# Nanobody swaps against a dinitrogenase cofactor biosynthesis protein

The target is a dinitrogenase iron-molybdenum cofactor biosynthesis domain-containing protein from Bradyrhizobium.

Target sequence: MKIDSTTFGTITIDGKTYEHDVVVRLSGEIVKRKKKLSKKLHGTSHVLSEDEARFLFERGCDQVVIGSGQMGNVHLSPEAEAYFERKGCEVLLKPTPEAIQMFNRSRARRIGLFHVTC

Starting nanobody, numbered sequentially along its chain: QVQLQESGGGSVQAGGSLTLSCAASGYTNIPYADGWFRQAPGKENEGVAAIYNSLGLITYADSVKGRFTISRDNAKDTVYLRMNSLKPEDTAIYYCASTFPNSRTGRYYLYWGQGTQVTVSS

Predicted structure:
Amino acid sequence: MKIDSTTFGTITIDGKTYEHDVVVRLSGEIVKRKKKLSKKLHGTSHVLSEDEARFLFERGCDQVVIGSGQMGNVHLSPEAEAYFERKGCEVLLKPTPEAIQMFNRSRARRIGLFHVTC
Amino acid sequence: QVQLQESGGGSVQAGGSLTLSCAASGYTNIPYADGWFRQAPGKENEGVAAIYNSLGLITYADSVKGRFTISRDNAKDTVYLRMNSLKPEDTAIYYCASTFPNSRTGRYYLYWGQGTQVTVSS
Repeated sequence: MKIDSTTFGTITIDGKTYEHDVVVRLSGEIVKRKKKLSKKLHGTSHVLSEDEARFLFERGCDQVVIGSGQMGNVHLSPEAEAYFERKGCEVLLKPTPEAIQMFNRSRARRIGLFHVTC
Repeated sequence: QVQLQESGGGSVQAGGSLTLSCAASGYTNIPYADGWFRQAPGKENEGVAAIYNSLGLITYADSVKGRFTISRDNAKDTVYLRMNSLKPEDTAIYYCASTFPNSRTGRYYLYWGQGTQVTVSS
């Protein structure tokens, strides 16, 4: 699978364009980001909560690639950072245009979270 | 102290052209990215174009692709938005923005300009 491109509000994966934030599972399945898990705890989807980190993590994941938005607005809460550290899952967090390049280049067992609206 | 100042806004007839400038001061490094955003009356802020300086990548919103061109003069720390084939729906306040990484935390921080009005008449 290949993440083709991103621009403001969109991400294109295997020729299909999504107009919302997405999660790419270990299997390659594309699902919608569960922004409520971060909004409920932090009042914004720009601070990733521990609850959202738990939703993202899958057993066997070596790496989570996070696209933090076109201008890099998203960061992890300390609790989310600690969660991935405890799971032995490396976090790669970059603005979304760079994050999709990292995702495509990675040979790790990785998941992706891509914020695209900002 | 980083400051961004837009200029070049104004009124133009549909089909016309304008070039916006965003002059920056107080930068110690070239930003990770520079962007143009706009807000039309009663609408949310939307991204228009971005240039990712170290990546050598430029992105455009679909609504402006082929009509707008973003560029940067690194010597002047000035970002431009050349807008051709303007439409009434391009009417908005246009803001420039720059983002920088914090090398200690890995977080990005964003600076905004004050905005410049662009009005496109039928």

Every structure here is model-generated, and every binding effect is predicted from those structures rather than measured.

## CDR1, CDR3 and the target's M71 loop

Q: Does Y108P+L110E sacrifice binding strength?

A: Yes, predicted strength falls sharply. In the parent sequence, our best design so far, CDR3 rests Y108 on target G72 and P95, and L110 on target M71. The mutant finds no reliable pose. A charged glutamate may be a poor partner for that greasy methionine.

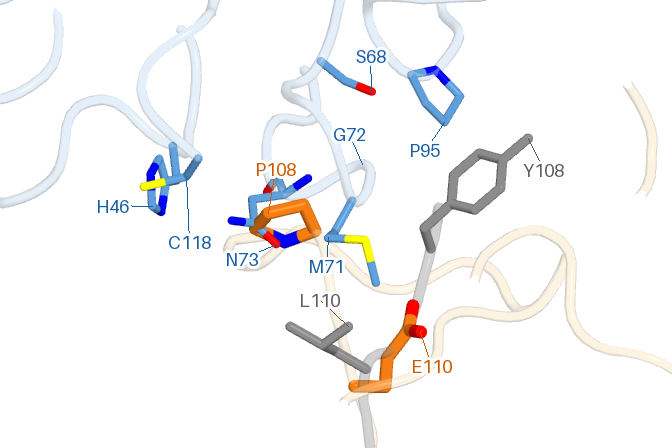
Y108P+L110E overlaid on the parent pose near target M71, G72 and P95, with old side chains gray, new ones orange and target residues blue. Each close-up shows one of several predicted models, with close polar atoms joined by dashes; a bond that most other predictions lack is treated as absent in the text.

Q: Which binds more tightly, T59N+T99F+R107N or the parent sequence?

A: The parent, by a wide predicted margin. Its T99 hydrogen-bonds to the backbone of target M71, R107 lies against target H75, and T59 grazes target T6 to F8. The mutant cannot be placed with confidence. Phenylalanine lacks threonine's hydroxyl, which may be part of the cost.

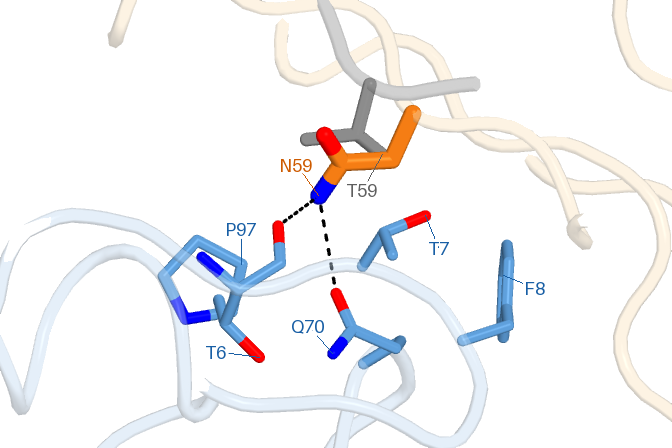
T59N beside target T7, F8 and Q70.

Q: Can you determine whether binding rises after Y32H+L57S?

A: It is predicted to fall steeply. CDR1's Y32 covered target P95 and hydrogen-bonded to target E98, while CDR2's L57 brushed target P97. No convincing pose remains, perhaps because both swaps withdraw nonpolar surface from these prolines.

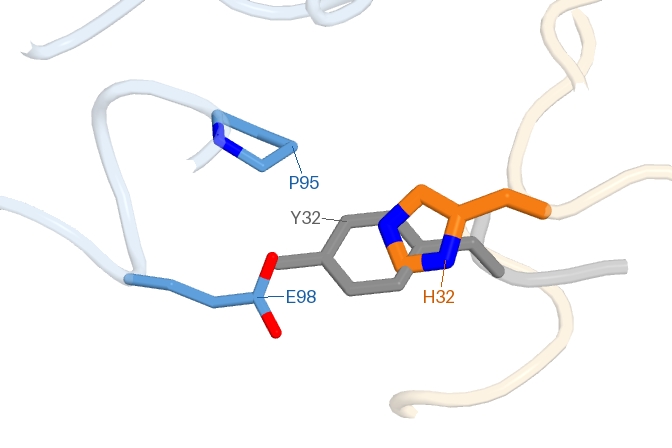
Y32H beside target P95 and E98.

Q: How would you characterise the impact of A33V+D34T+Y108P+L110M on the bound state?

A: The modelled bound state is stabilised, and this becomes the parent sequence. V33 packs against target M71, which alanine only grazed. M110 keeps its predecessor's contact there, and T34 stays marginal. P108 trades target G72 and P95 for N73 and H75. Y32 loses its hold, but Y52 reaches target P95 and E98, and the S54 backbone bonds to E98.

Proline at 108 is therefore tolerable, casting suspicion on the earlier L110E. More nonpolar surroundings may suit target M71, though no swap is isolated.

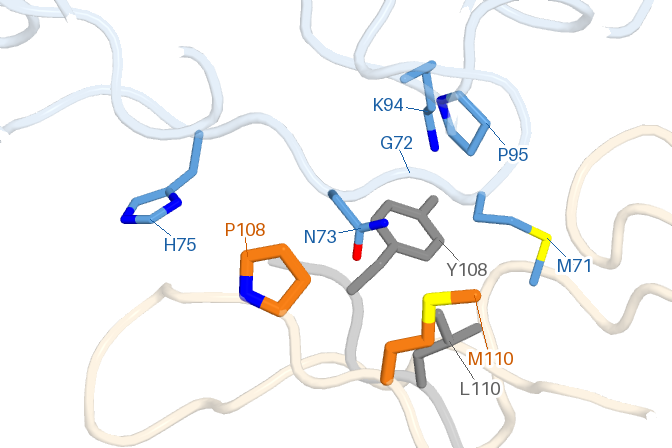
Y108P+L110M beside target M71, N73 and H75.

## CDR2 and its neighbouring loops

Q: So if I introduce T34F+Y52W+T99N, does binding go down?

A: Yes, predicted binding drops heavily, and the pose shifts. W52 still meets target P95 and P97 but lacks tyrosine's hydrogen bonds to target Q70. N99 loses the bond to the target's M71 backbone, and F34 makes no lasting contact. The binder's backbone bonds from S54 and L55 to target E98 also vanish, and new packing elsewhere apparently cannot compensate.

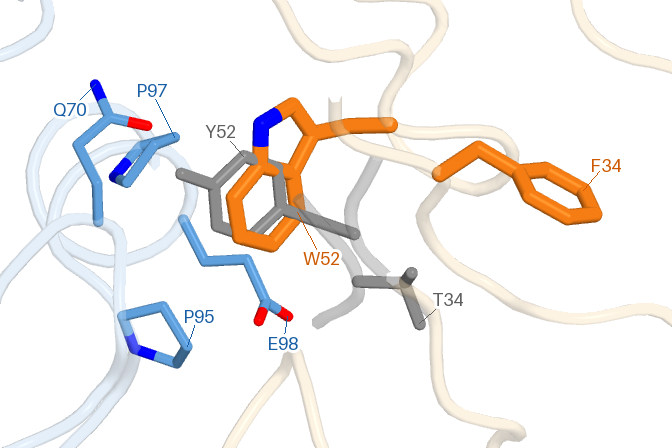
Y52W+T34F with target Q70, P95, P97 and E98.

Q: Is V33L+G106Y predicted to bind more strongly?

A: No, it appears far weaker, with no dependable pose. V33 sat against target M71, and CDR3's G106 skimmed target H75. Tyrosine might crowd that spot or restrict a loop that needs glycine's flexibility, but leucine could also contribute.

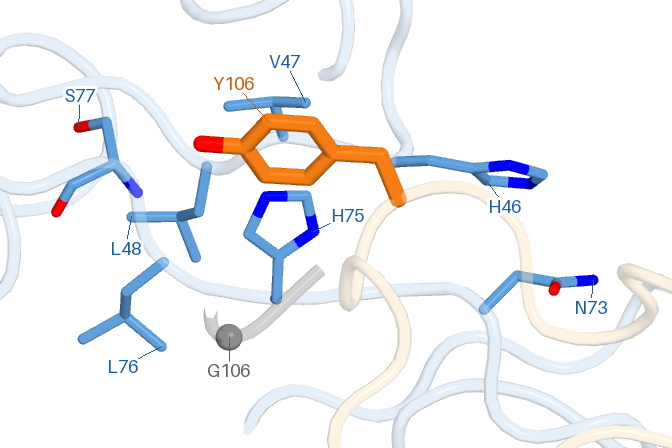
G106Y overlaid on the parent pose near target H46, N73 and H75.

Q: Does V33R+A50F+S54H cost binding strength?

A: Yes, the predicted loss is large, and the pose is unresolved. Arginine puts a charge where V33 met target M71, and phenylalanine adds bulk where A50 grazed target F8. Either could be disruptive. S54 bonded to target E98 through its backbone, so histidine's effect is harder to read.

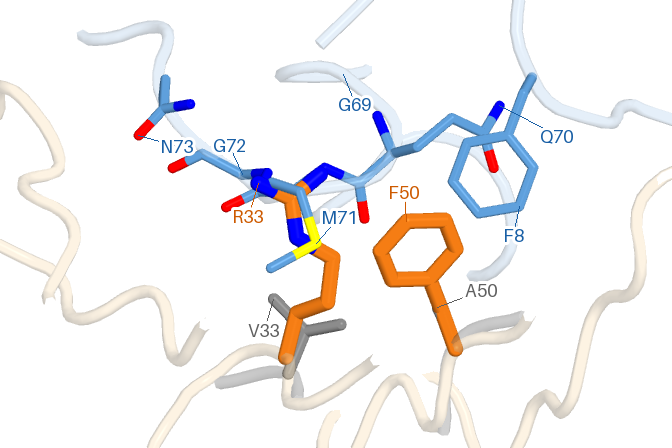
V33R+A50F overlaid on the parent pose near target F8, Q70 and M71.

Q: Compare V33L+S54Y+L55R+G106L with the parent sequence: which holds the target more tightly?

A: The parent is predicted to, by far. Its L55 packs on target E98 and Q101, and the backbones of S54 and L55 bond to E98. Arginine might seem a natural partner for that glutamate, yet no credible pose emerges. The mutant again combines V33L with a bulkier residue 106, so those suspects remain entangled.

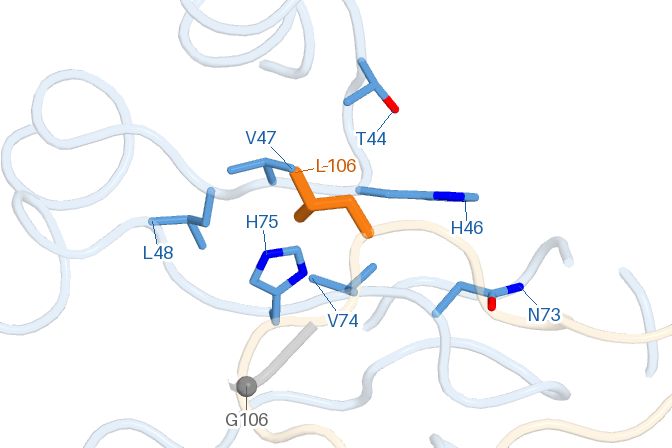
G106L overlaid on the parent pose near target N73, V74 and H75.

Q: Does binding rise after Y52M+S54D+T59K+G106I?

A: No, it falls greatly in the prediction, leaving the pose uncertain. Methionine cannot reproduce Y52's hydrogen bonds to target Q70. Aspartate brings like charge near target E98, lysine replaces the lightly engaged T59, and G106 is enlarged again. We cannot apportion the damage.

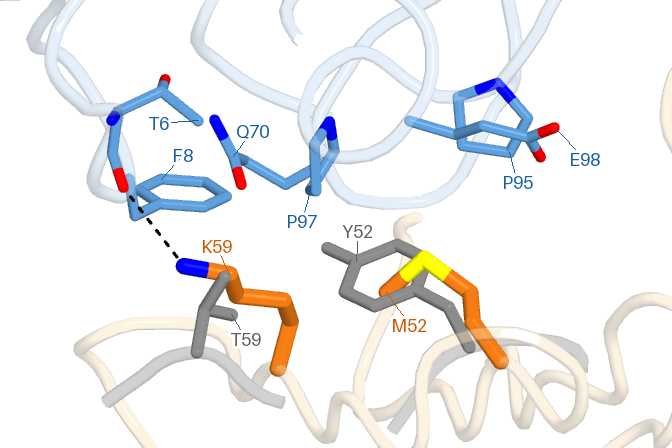
Y52M+T59K with target F8, Q70, P95 and E98.

## CDR3 and the edges of the site

Q: What does Y32N+A97K do to the bound state?

A: Its predicted stability is about unaltered, so the parent sequence stays. N32 gives up a faint touch on target P95. K97, at the base of CDR3, reaches further than alanine, packing on target M71 and hydrogen-bonding to target N73. Meanwhile S54 gains contact with target E98 as L55 loses it, so gains and losses may cancel.

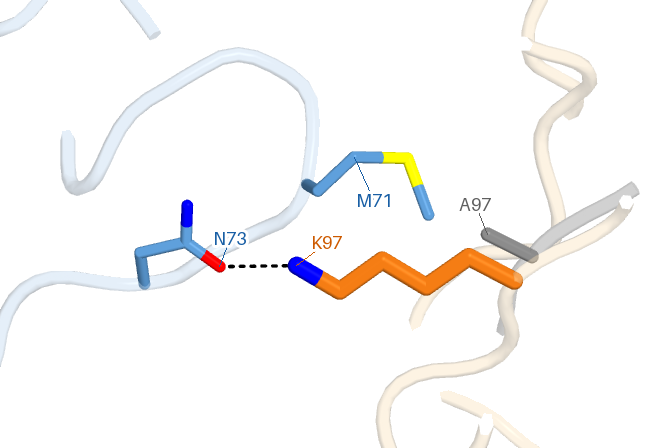
A97K beside target M71 and N73.

Q: If I introduce S54K+L57R+T99W, does binding go down?

A: Yes, computed binding plunges, and no pose is trustworthy. Positive charges near target E98 sound attractive, but L57 had been packing on target P97 and E98. Tryptophan also removes T99's hydroxyl beside the target's M71 backbone. Phenylalanine, asparagine and tryptophan at 99 all accompany large losses, suggesting that a small hydroxyl-bearing residue fits there.

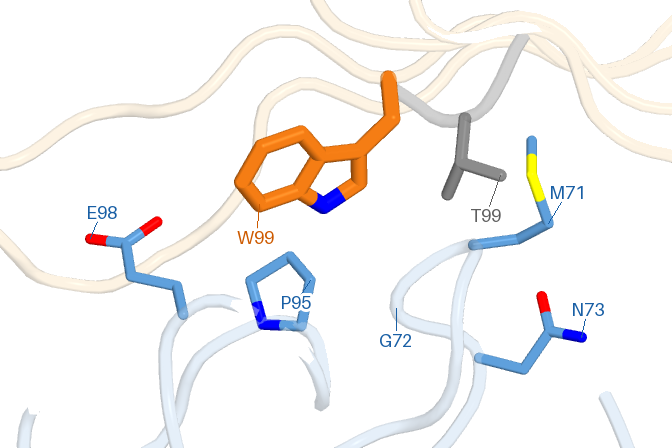
T99W near target M71, G72 and N73.

Q: Is L55G+R107V+P108M expected to bind more strongly?

A: No, it appears weaker. Glycine abandons L55's contacts with target E98 and Q101, and M108 meets target G72 instead of N73 and H75. V107 keeps arginine's contact with target H75, making the other two swaps likelier causes.

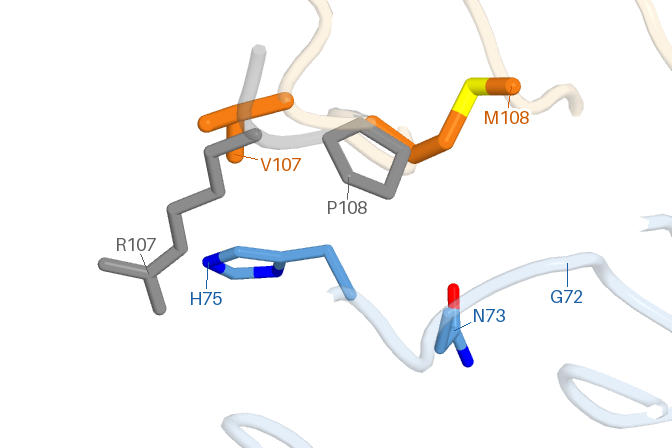
P108M+R107V beside target G72, N73 and H75.

Q: Does Y52M+M110T sacrifice binding strength?

A: Yes, a great deal of predicted strength goes, along with any well-defined pose. Y52 spanned target Q70, P95, P97 and E98, while M110 leaned on target M71. Flexible methionine may replace the ring poorly, and short threonine may not reach M71.

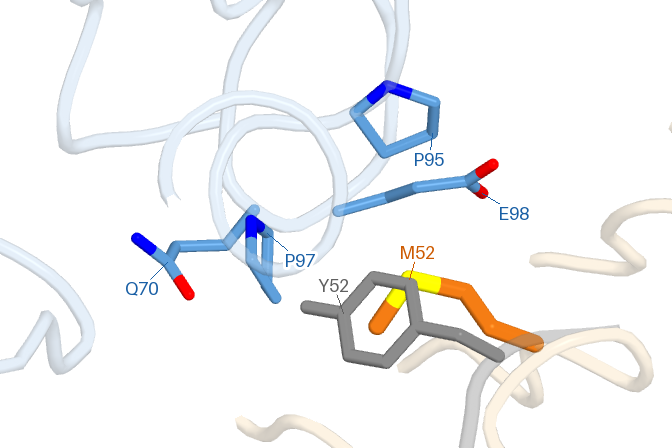
Y52M among target Q70, P95, P97 and E98.

Q: Which binds more tightly, A97W+R107L or the parent sequence?

A: Neither; they look equivalent in the prediction, and the parent stays. W97 packs on target M71, which alanine only skimmed, and the binder's W112 joins in, without evident benefit. L107 keeps the contact with target H75, suggesting that arginine's charge is dispensable.

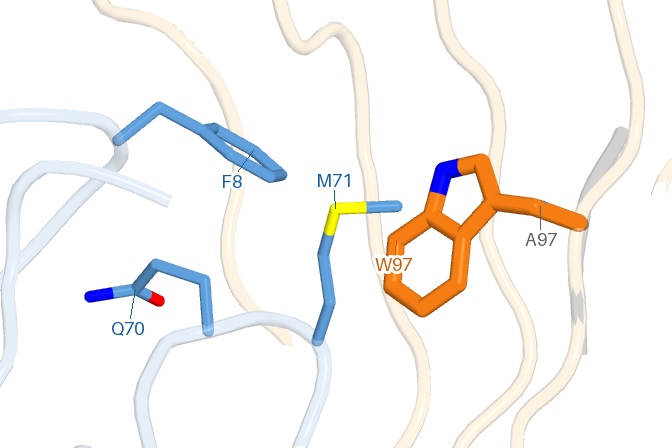
A97W near target F8, Q70 and M71.

## CDR2 and the target's E98 helix

Q: Can you tell whether binding rises after V33F+L55F+S98G?

A: Predicted binding stays flat, so these swaps are not kept. F33 adds target Q70 to its M71 contact, so size alone cannot explain the losses involving V33L. F55 extends along the target helix to M102 and R105 but loses its backbone bond to E98. G98 drops a slight contact with target M71. Wider coverage need not mean a better design.

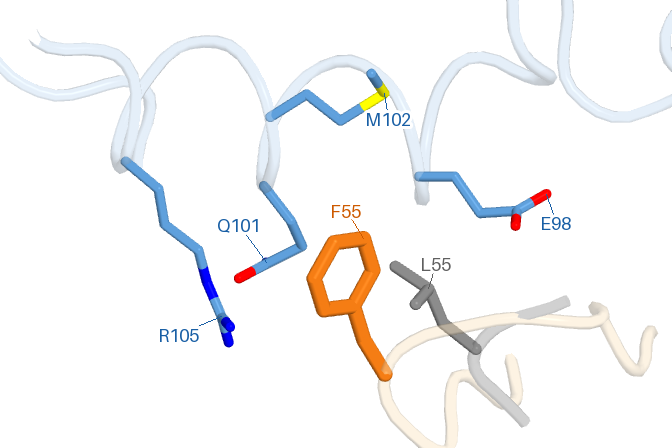
L55F along target E98, Q101, M102 and R105.

Q: How would you characterise the impact of Y52T+R107I?

A: The bound state is predicted to be stabilised, and this becomes the parent sequence. T52 gives up target Q70 and P97, keeps packing on P95 and E98, and hydrogen-bonds to E98. V33 now reaches target Q70 and P95, while I107 retains target H75.

Tyrosine's bonds to Q70 are thus not essential. A compact hydroxyl-bearing residue may suit this spot in a way that methionine and tryptophan cannot, although isoleucine could share the credit.

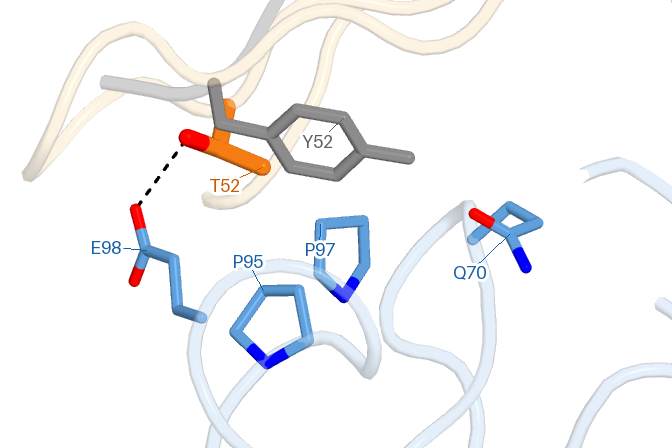
Y52T with target Q70, P95, P97 and E98.

Q: So if I introduce L55Y+G56S+P108I, does binding go down?

A: Yes, it is predicted to drop sharply. Y55 still packs on target E98 but loses its backbone bond there, and T52 lets go of E98 too. S56 makes no stable contact, whereas glycine grazed E98. I108 keeps target N73 but loses H75. Replacing glycine and proline may reshape both loops.

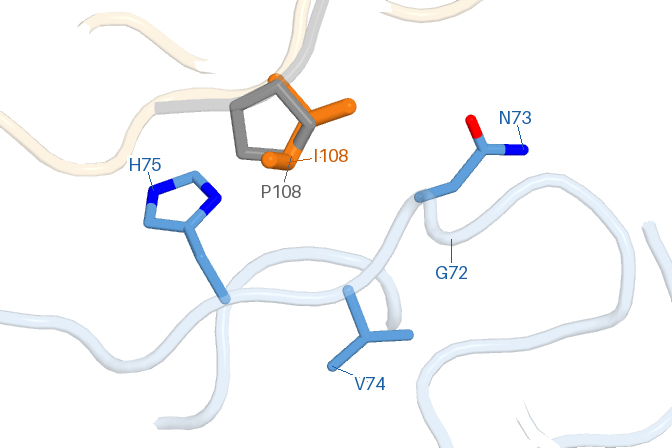
P108I beside target G72, N73 and H75.

Q: Is S54E+I58T+P101I predicted to bind more strongly?

A: Yes, it appears stronger, and it is carried forward. S54 only brushed target E98, whereas E54 forms a salt bridge with target K94, despite the like charge of E98 nearby. Binder positions 58 and 101 make no sustained contact before or after. Y32 regains target G72 and P95, and A50 meets target F8, while M110 leaves target M71. The salt bridge is a plausible contributor, but indirect effects of the other swaps remain possible.

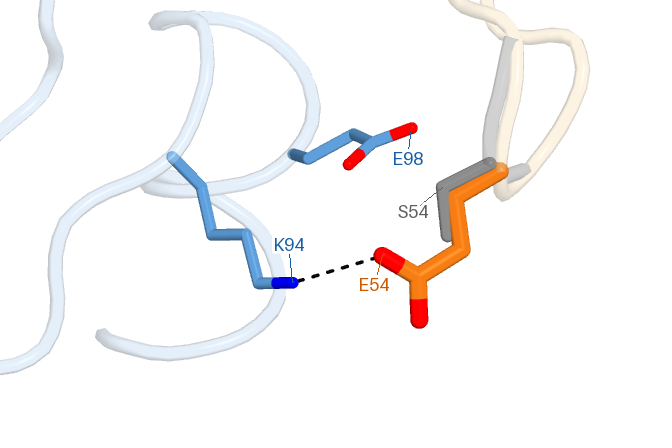
S54E beside target K94 and E98.

## What this target wants

That last mutant is the best overall, with a confidently modelled interface and far stronger predicted binding than the start. It carries A33V+D34T+Y52T+S54E+I58T+P101I+R107I+Y108P+L110M.

Final sequence: QVQLQESGGGSVQAGGSLTLSCAASGYTNIPYVTGWFRQAPGKENEGVAAITNELGLTTYADSVKGRFTISRDNAKDTVYLRMNSLKPEDTAIYYCASTFINSRTGIPYMYWGQGTQVTVSS

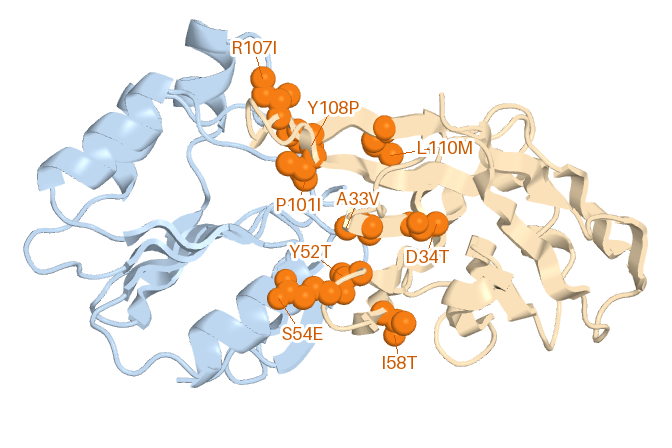
The whole final complex, with the target pale blue, the binder pale orange and side chains that differ from the start as orange spheres.

The predictions favor nonpolar cover for target F8, M71 and P95, supplied by the binder's Y32, V33, F37 and A50, with T99 hydrogen-bonding to the M71 backbone. Near target N73 and H75, they favor proline at binder position 108, and isoleucine at 107 against H75.

At the target's E98 helix, they favor a small hydrogen-bonding threonine at binder position 52 and leucines at 55 and 57, with glutamate at 54 reaching target K94. The binder's T59 bonds to target Q70, and its Y60 pairs backbone to backbone with target F8.

They disfavor replacing the binder's T99 or P108, enlarging G106, stripping the side chain from 55, or putting charge at 33, 57 or 110. Since every mutant combines swaps, these preferences remain inferences.